A protein surface built largely of β-strands poses a mixed chemical problem: a partner has to satisfy exposed backbone groups, cover nonpolar side chains and accommodate the charges among them. The site considered here, on a DUF306 domain-containing protein from Betaproteobacteria, was such a surface.

Target sequence: MNMPSLRTRGFLHPLIWLLPAVLSMLTACAGATSAPGGAVALVGTEWQLQSINGQPVMDRSRASLQFPESGRVAGNGSCNTFVGAVAIDNESIIFRQMASTKMACMGGASEQESRYMEALRQAQRYQVIDGQLLIHVQGMEQPLRFKKK

Starting minibinder, 75 residues: QDLEIEFYPNDDDEEFKEFAEMVQRFLEELRRRAKNDDDRRRAARAVLRILIAYIFGDMSDDEAERLLEALLKAL

The predicted pose of the binder on its target:
Amino acid sequence: MNMPSLRTRGFLHPLIWLLPAVLSMLTACAGATSAPGGAVALVGTEWQLQSINGQPVMDRSRASLQFPESGRVAGNGSCNTFVGAVAIDNESIIFRQMASTKMACMGGASEQESRYMEALRQAQRYQVIDGQLLIHVQGMEQPLRFKKK
Amino acid sequence: QDLEIEFYPNDDDEEFKEFAEMVQRFLEELRRRAKNDDDRRRAARAVLRILIAYIFGDMSDDEAERLLEALLKAL
Repeated sequence: MNMPSLRTRGFLHPLIWLLPAVLSMLTACAGATSAPGGAVALVGTEWQLQSINGQPVMDRSRASLQFPESGRVAGNGSCNTFVGAVAIDNESIIFRQMASTKMACMGGASEQESRYMEALRQAQRYQVIDGQLLIHVQGMEQPLRFKKK
Repeated sequence: QDLEIEFYPNDDDEEFKEFAEMVQRFLEELRRRAKNDDDRRRAARAVLRILIAYIFGDMSDDEAERLLEALLKAL
């Protein structure tokens, strides 16, 4: 298995030797479409799952989603803890490399956990509206819906 | 009790699928070689640390494989 991370070697750039002295400002100002807003908006936040495709989660569900650092996620699938990577660009949200402990869950929690984890695997876009995180998933008519903790 | 881990790879992430399969093979071998529950728990914790470091980008898959092999030899 070769992992030639050419991806990290792909830049490099020309050099800029001179500063034109007359550069007023340019404003390249921020204000424009600035930077990556989505990732910054979610880092440091924690969310409790409320429904999957319109179906409310079980009473007293522990299902959750946390964004502890840029590019990383963690949470509870309903009874098992999971970790993974996340890529956020504008409104796009893609979860990758997810892994979870696999303990037997009581009641219907295993089925809910399976639906939740599979939905995360197919997430495509997100929105934050009125204190809720909505994650839109391929093939689902309604999103994953979370409330801020 | 045995450590079980489930992986949820994306369809287009063949590297992670291969990594997950490797880890599952090591977990199975660790379960066969462990002589008692203490060895099993220590090995499981070490595997979890390796897995987390890989997922968070702190460790390459080659480094992870070398550490898993060393763990097996220590049993």

Each step made one or more replacements in the current lead, the best design up to that point. All structures and outcomes were computed, with each verdict resting on a predicted interface rather than an assay.

## Step 1: Y8D

Binder Y8, in the loop after the first strand, formed a backbone hydrogen bond with target M98 and lay against M98, M117 and R121. Given Y8D, predicted binding dropped sharply. Aspartate kept the backbone bond and touched R121, but lost the packing on both methionines as the binder shifted. A small, charged group was probably a poor substitute for a ring on this nonpolar patch. The starting design remained the current lead.

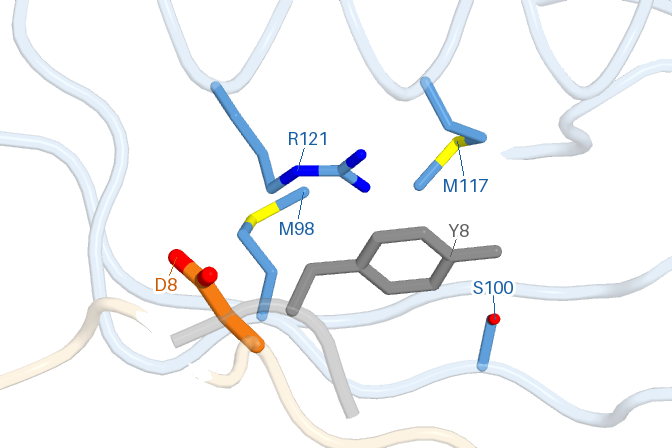
Y8D is shown with the old side chain in gray, the new one in orange, and target M98, S100, M117 and R121 in blue. Dashes in these pictures mark polar contacts in a single prediction; the text follows the consensus of the predictions, so the two can differ.

## Step 2: E6D, Y8D, D11E

Binder E6 and D11 formed salt bridges with target K102 and R121, respectively, on either side of Y8 and its methionine contacts. Replacing all three was predicted to be strongly unfavorable for binding. In a shifted pose, D6 lost its salt bridge and E11 turned to target Q97. D8 paired with R121, which apparently could not offset the losses. The set was discarded.

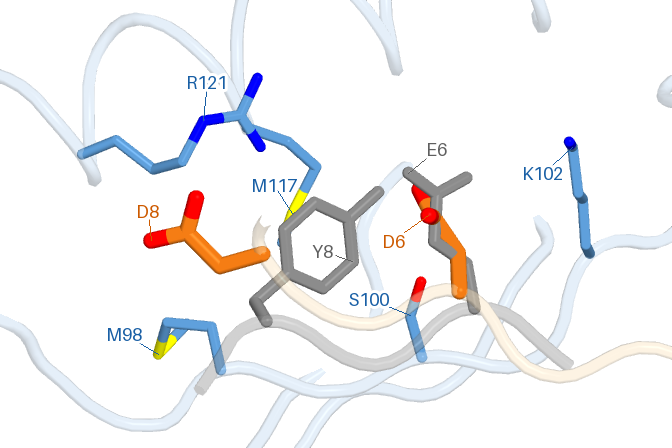
E6D and Y8D are shown with target M98, S100, K102, M117 and R121.

## Step 3: F16V

F16, in the binder's first helix, rested on target Q97. For F16V, modelled binding was much lower, and phenylalanine stayed. Valine still reached Q97, but the binder moved, separating its F7 from target A99 and its Y8 from target M117. The large ring may have braced the binder so that these other contacts could form.

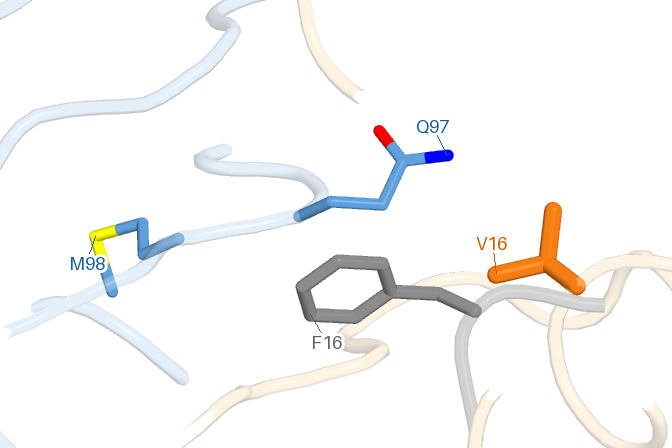
F16V is shown beside target Q97 and M98.

## Step 4: I5V, P9W, I55Q

Binder I5 grazed the target near S100, the P9 backbone hydrogen-bonded to target R121, and I55, in the second helix, lay on target G84. With I5V, P9W and I55Q together, predicted binding deteriorated, so none was kept. The pose shifted, with Q55 reaching target R72, V83 and Q97, while W9 lost the R121 bond and Y8 left M117. Disturbance of the binder's loop was one possible cause, but no replacement was isolated.

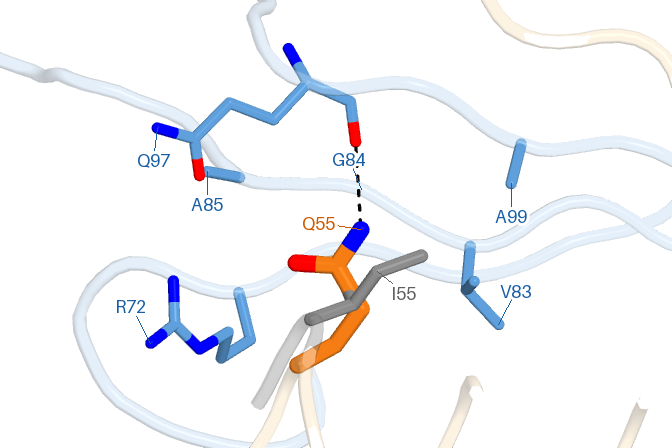
I55Q is shown among target R72, V83, G84 and Q97.

## Step 5: E6S, F16N, Y54R

Binder E6 bonded to the backbone of target S100 and paired with K102, while F16 and, marginally, Y54 touched target Q97. The computed call on E6S, F16N and Y54R was far worse, and the current lead stood. The variant could not be placed reliably on the target. Loss of the F16 ring plausibly contributed, as in step 3.

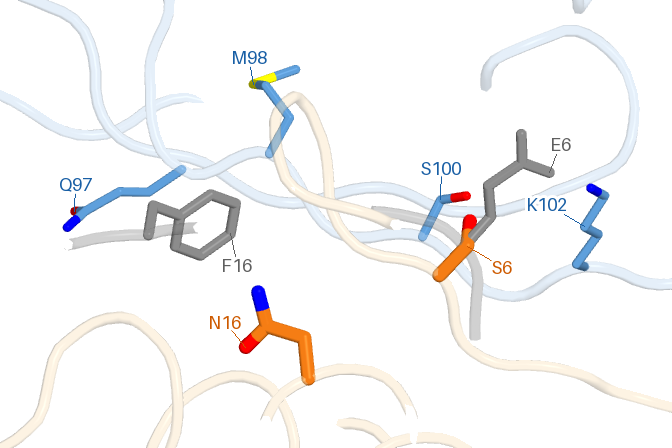
E6S and F16N are shown with target Q97, M98, S100 and K102.

## Step 6: E4D, F16M

Binder E4 shared a backbone hydrogen bond with target K102, and F16 contacted target Q97. Given E4D and F16M, expected binding fell steeply, and both were dropped. No dependable arrangement of the complex emerged. Flexible methionine may have been unable to stand in for the rigid ring, although E4D could also have been responsible.

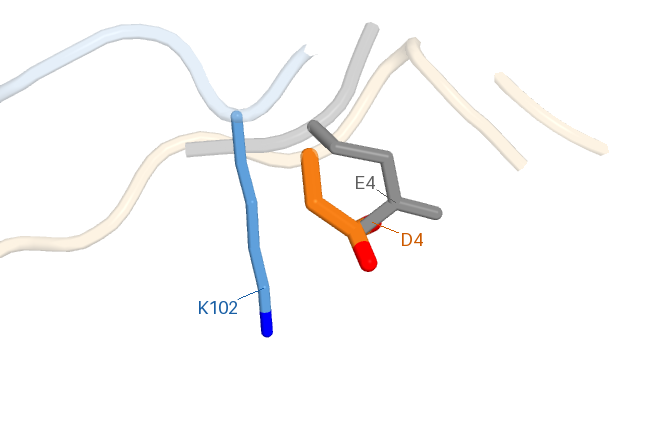
E4D is shown next to target K102.

## Step 7: F7Y, D11E, L51M

Binder F7 lay on target A99, which L51 only brushed, and D11 paired with target R121. The combination of F7Y, D11E and L51M was highly unfavorable for predicted binding and was set aside. Its position on the target was too uncertain for contacts to be read. One possibility was that tyrosine brought a hydroxyl into a snug nonpolar space.

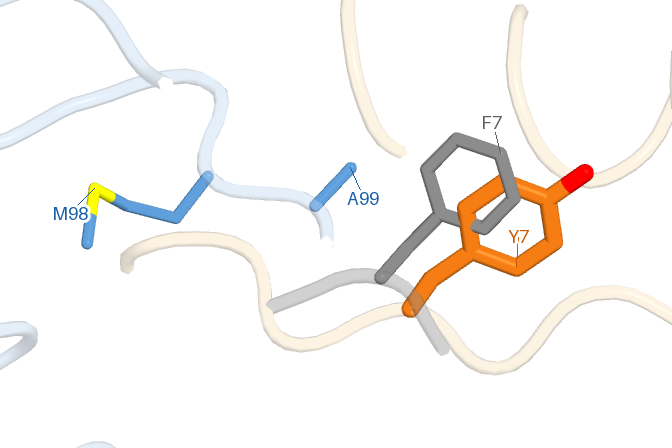
F7Y is shown near target M98 and A99, with the variant laid onto the earlier design's pose.

## Step 8: F7Y, D11E, D61E

Binder F7 and D11, the partners of target A99 and R121, were replaced again, now alongside D61, a third-helix residue without lasting target contact. For this trio, computed binding was far lower, leaving the current lead unchanged. The pose was again unresolved. Suspicion fell on the shared F7Y and D11E, which these two steps could not separate.

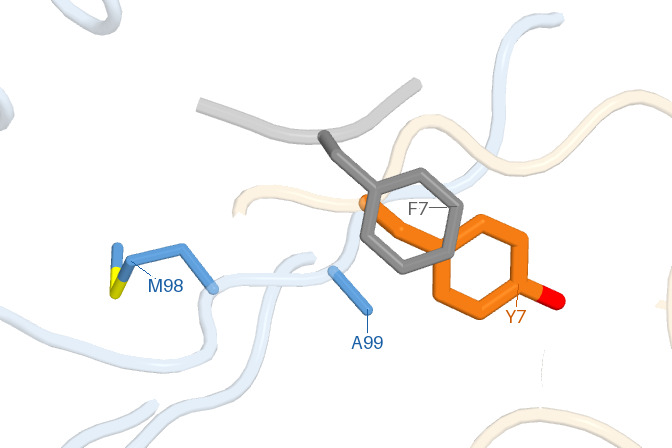
F7Y is shown with target M98 and A99.

## Step 9: Y8W, E15Q, D58L

Binder Y8 covered target M98, M117 and R121, D58 formed a salt bridge with target R72, and E15 had no regular partner. With Y8W, E15Q and D58L, modelled binding deteriorated, and the set was rejected. Tryptophan additionally reached target F95 and L120, but the binder shifted and its salt bridges to R72 and R121 disappeared. Those losses may have outweighed the broader packing.

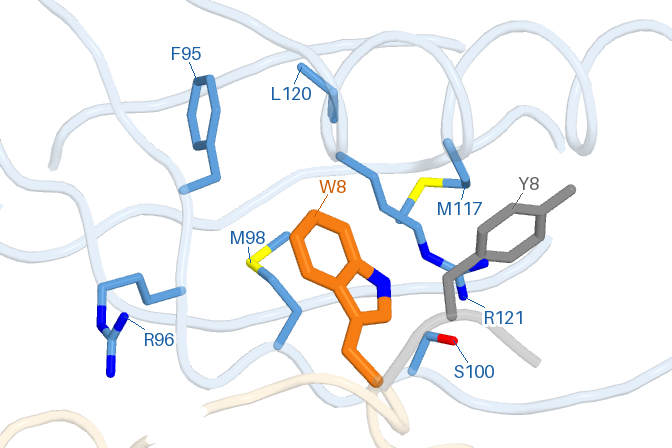
Y8W is shown among target F95, M98, M117, L120 and R121.

## Step 10: E15N, E21R, F56Q

Binder F56, in the second helix, leaned on target R72, whereas E15 and E21 made no consistent target contact. The predicted call on E15N, E21R and F56Q was better, and this variant became the current lead. Q56 stayed against R72 and binder I52 joined it, although the salt bridges from D11 and D58 and the P9 hydrogen bond were lost. The contacts did not readily explain the gain.

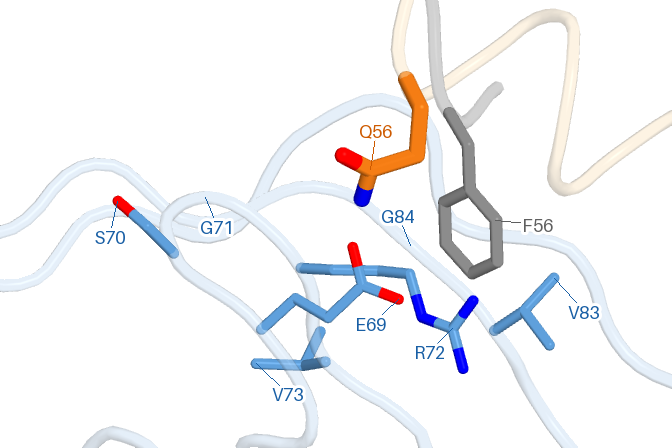
F56Q is shown with target E69, R72, V83 and G84.

## Step 11: I5M, L48F

Binder I5, on the strand, and L48, on the second helix, only skimmed the target around T101. Given I5M and L48F, predicted binding rose, and both were carried forward. F48 settled on target T81 and V83, while M5 remained peripheral. Binder N10 also bonded to the target F95 backbone, and L51 met target A99. The ring probably filled space over the sheet, though its share of the gain was not isolated.

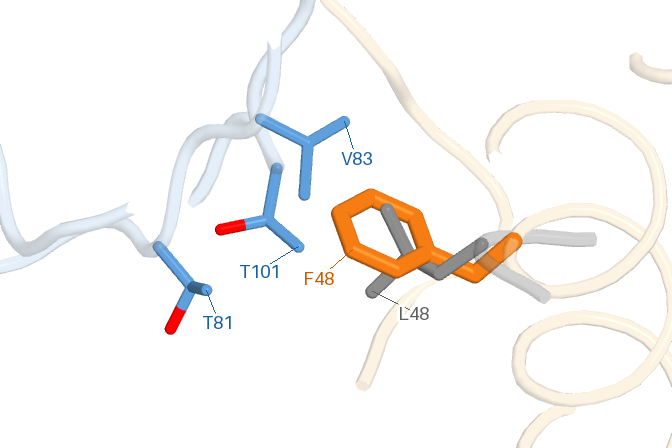
L48F is shown with target T81, V83 and T101.

## Step 12: E6Y, F7W, I55Y

Binder E6 engaged target S100 and K102, F7 sat on A99, and I55 touched G84, A85 and Q97. Introducing E6Y, F7W and I55Y was computed to be very unfavorable for binding, and none was retained. No trustworthy pose was obtained. Three bulkier side chains may have crowded the interface, and E6Y also removed the charge that paired with K102.

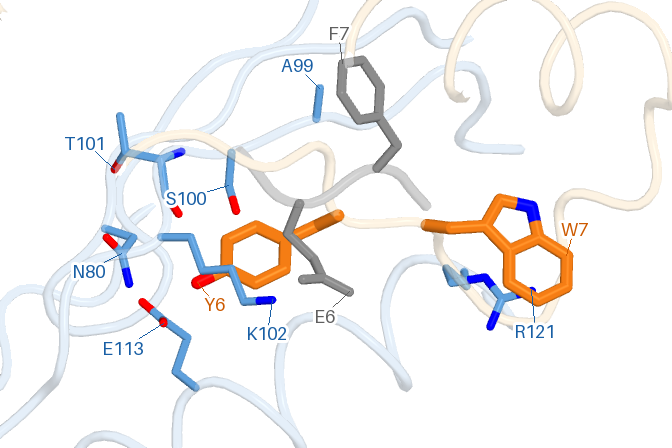
E6Y and F7W are shown near target A99, S100, T101 and K102, with the variant laid onto the earlier design's pose.

## Step 13: I55T

Binder I55 spanned target G84, A85 and Q97. For I55T, expected binding was about steady, and the current lead kept isoleucine. Threonine packed only against Q97, and binder L51 left target A99. Like isoleucine, threonine branches at the β-carbon, which may have preserved enough of the local shape.

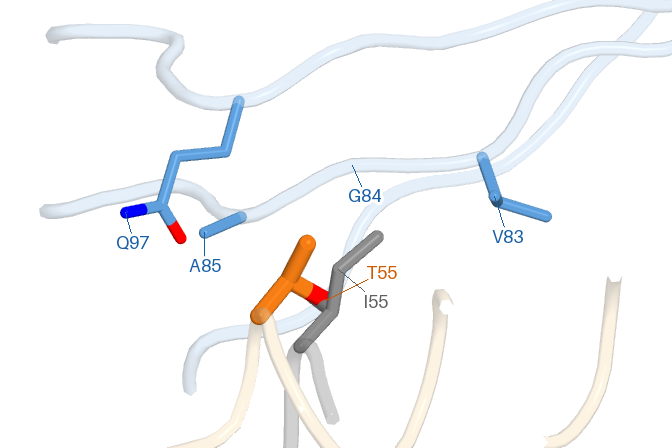
I55T is shown with target V83, G84, A85 and Q97.

## Step 14: Q56W

Binder Q56 hydrogen-bonded to target E69 and lay against R72. With Q56W, predicted binding improved greatly, giving a new current lead. Tryptophan contacted target P68, R72 and V83 and hydrogen-bonded to the G84 backbone, while its own backbone bonded to R72. Binder F48 also gained target F82 and S100. Indole probably suited this spot by combining a broad nonpolar face with a hydrogen-bond donor, whereas phenylalanine and glutamine each offered only one of these.

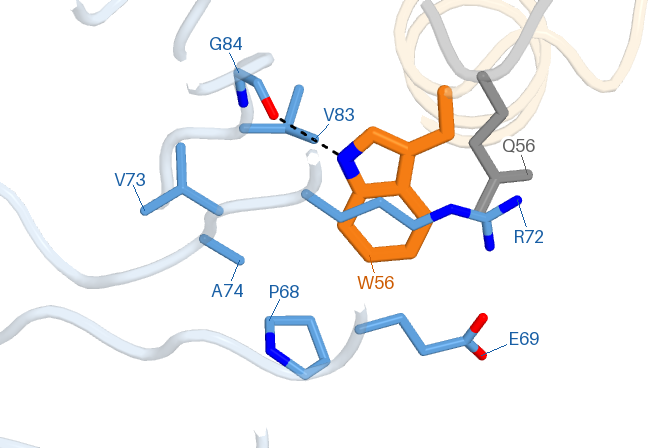
Q56W is shown among target P68, E69, R72, V83 and G84.

## Step 15: D12P

D12, in the binder's loop, formed a salt bridge with target R96. The modelled call on D12P was far worse, so aspartate remained. Proline touched R96 but could not pair with its charge. Binder N10 also lost its bond to target F95, and E6 its salt bridge to target K102. Both the missing charge and a more restricted loop backbone may have mattered.

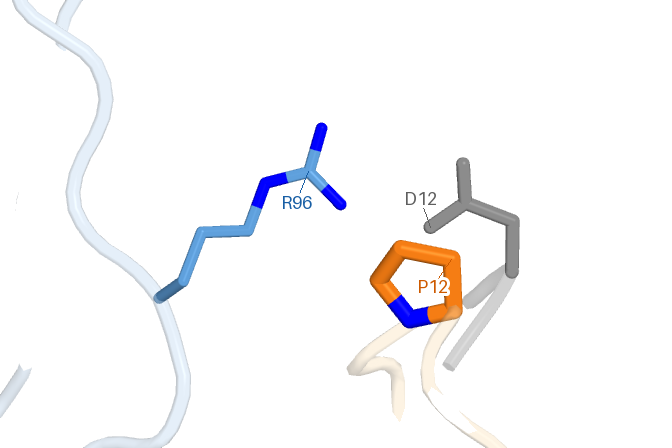
D12P is shown beside target R96.

## Step 16: D11E, K35R

By now binder D11 scarcely reached target R121, and K35 had no persistent target contact. Given D11E and K35R, computed binding stayed roughly level, and neither was adopted. Both preserved charge and neither engaged the target, which likely explained the tolerance. This pointed toward F7Y as the problem in steps 7 and 8, although D11 had still held a salt bridge in that earlier lead.

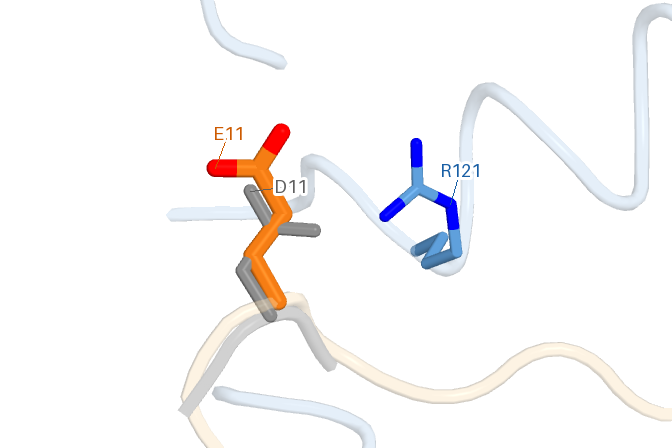
D11E is shown with target R121.

## Step 17: I55L

Binder I55 rested on target G84 and Q97. I55L was predicted to be unfavorable for binding and was not kept. Leucine exchanged G84 for V83, while binder M5 lost target T101 and F48 lost target F82. Moving the branch point outward may have unsettled neighboring packing, consistent with the earlier tolerance of β-branched threonine.

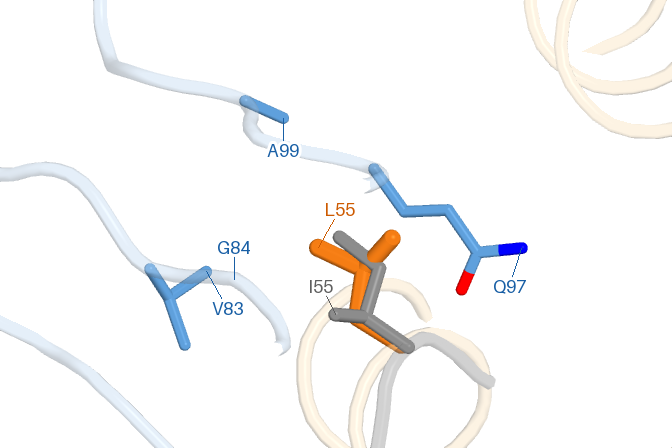
I55L is shown with target V83, G84, Q97 and A99, with the old binder laid onto the new pose.

## Step 18: M22R, Q24N, A44L

Binder M22 and Q24, in the first helix, and A44, in the second, all lacked stable target contacts. For M22R, Q24N and A44L together, modelled binding was lower, and the current lead stood. L44 came just within reach of target T101, which binder F48 no longer covered, though M5 and Y8 gained contacts. These mixed changes offered no clear explanation, and effects within the binder's helices were possible.

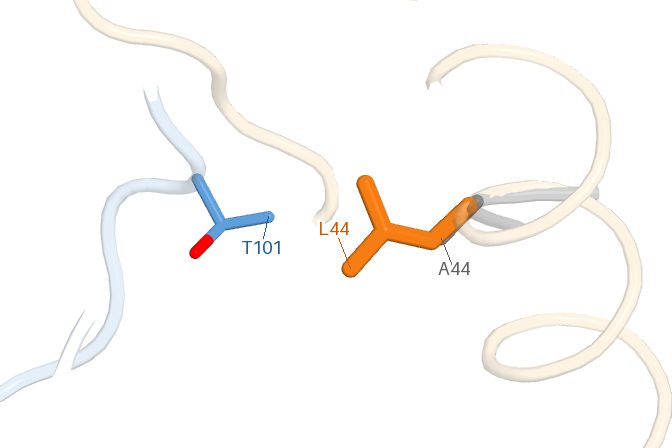
A44L is shown near target T101.

## Step 19: E4R, I55L

Binder E4 both bonded to the backbone of target K102 and lay against that residue, while I55 contacted target G84 and Q97. With E4R and I55L, predicted binding deteriorated, and the pair was discarded. R4 kept only the backbone bond, L55 again moved onto target V83, and binder W56 lost V83. Arginine may have been repelled by the lysine, but I55L alone had already caused a decline.

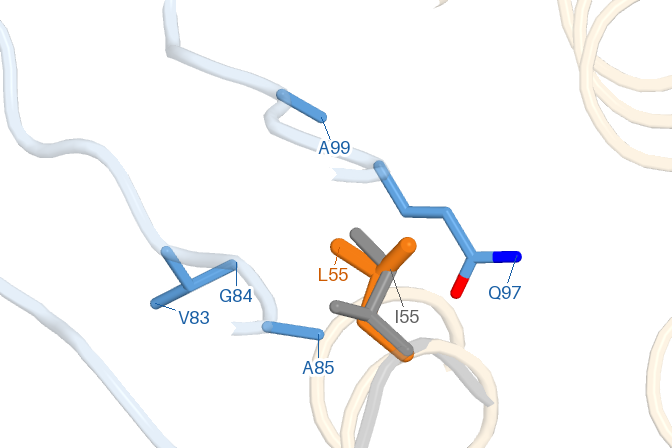
I55L is shown among target V83, G84, A85, Q97 and A99.

## What the predictions favored

The best design was that of step 14. It carried I5M, E15N, E21R, L48F and F56W relative to the start, and was predicted to bind far better, through a confidently modelled interface.

Final sequence: QDLEMEFYPNDDDENFKEFARMVQRFLEELRRRAKNDDDRRRAARAVFRILIAYIWGDMSDDEAERLLEALLKAL

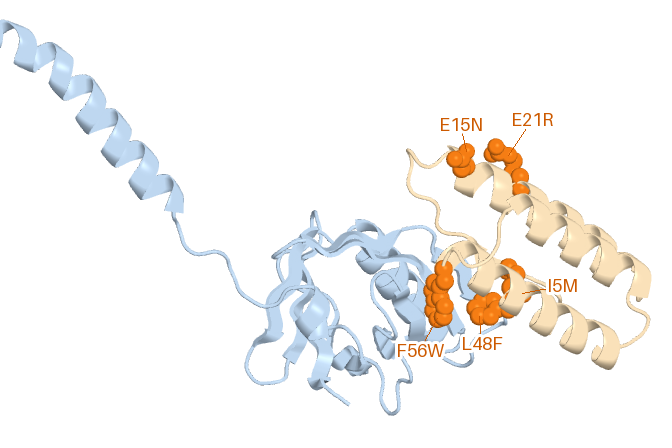
The whole final complex is shown with the target in pale blue, the binder in pale orange and the side chains that differ from the start as orange spheres.

The predictions favored an extended binder segment whose backbone, at positions 4, 6 and 8, paired with target K102, S100 and M98. Around it they favored aromatic side chains: Y8 on target M98 and M117, F16 against Q97 and M98 and, on less direct evidence, F7 on A99. Acidic binder residues met the target's positive charges, E6 with K102, D12 with R96 and D58 with R72, although only D12 was replaced on its own.

On the second helix, the clearest predicted gain came from tryptophan at position 56, which covered target P68, R72 and V83 and bonded to G84. Phenylalanine at 48, introduced together with M5, covered the adjoining sheet, and position 55 fared best with a β-branched side chain.

The single replacements that the predictions advised against were aspartate at 8, valine at 16, proline at 12 and leucine at 55. Every combination that enlarged F7, or replaced E6 or F16, was also disfavored.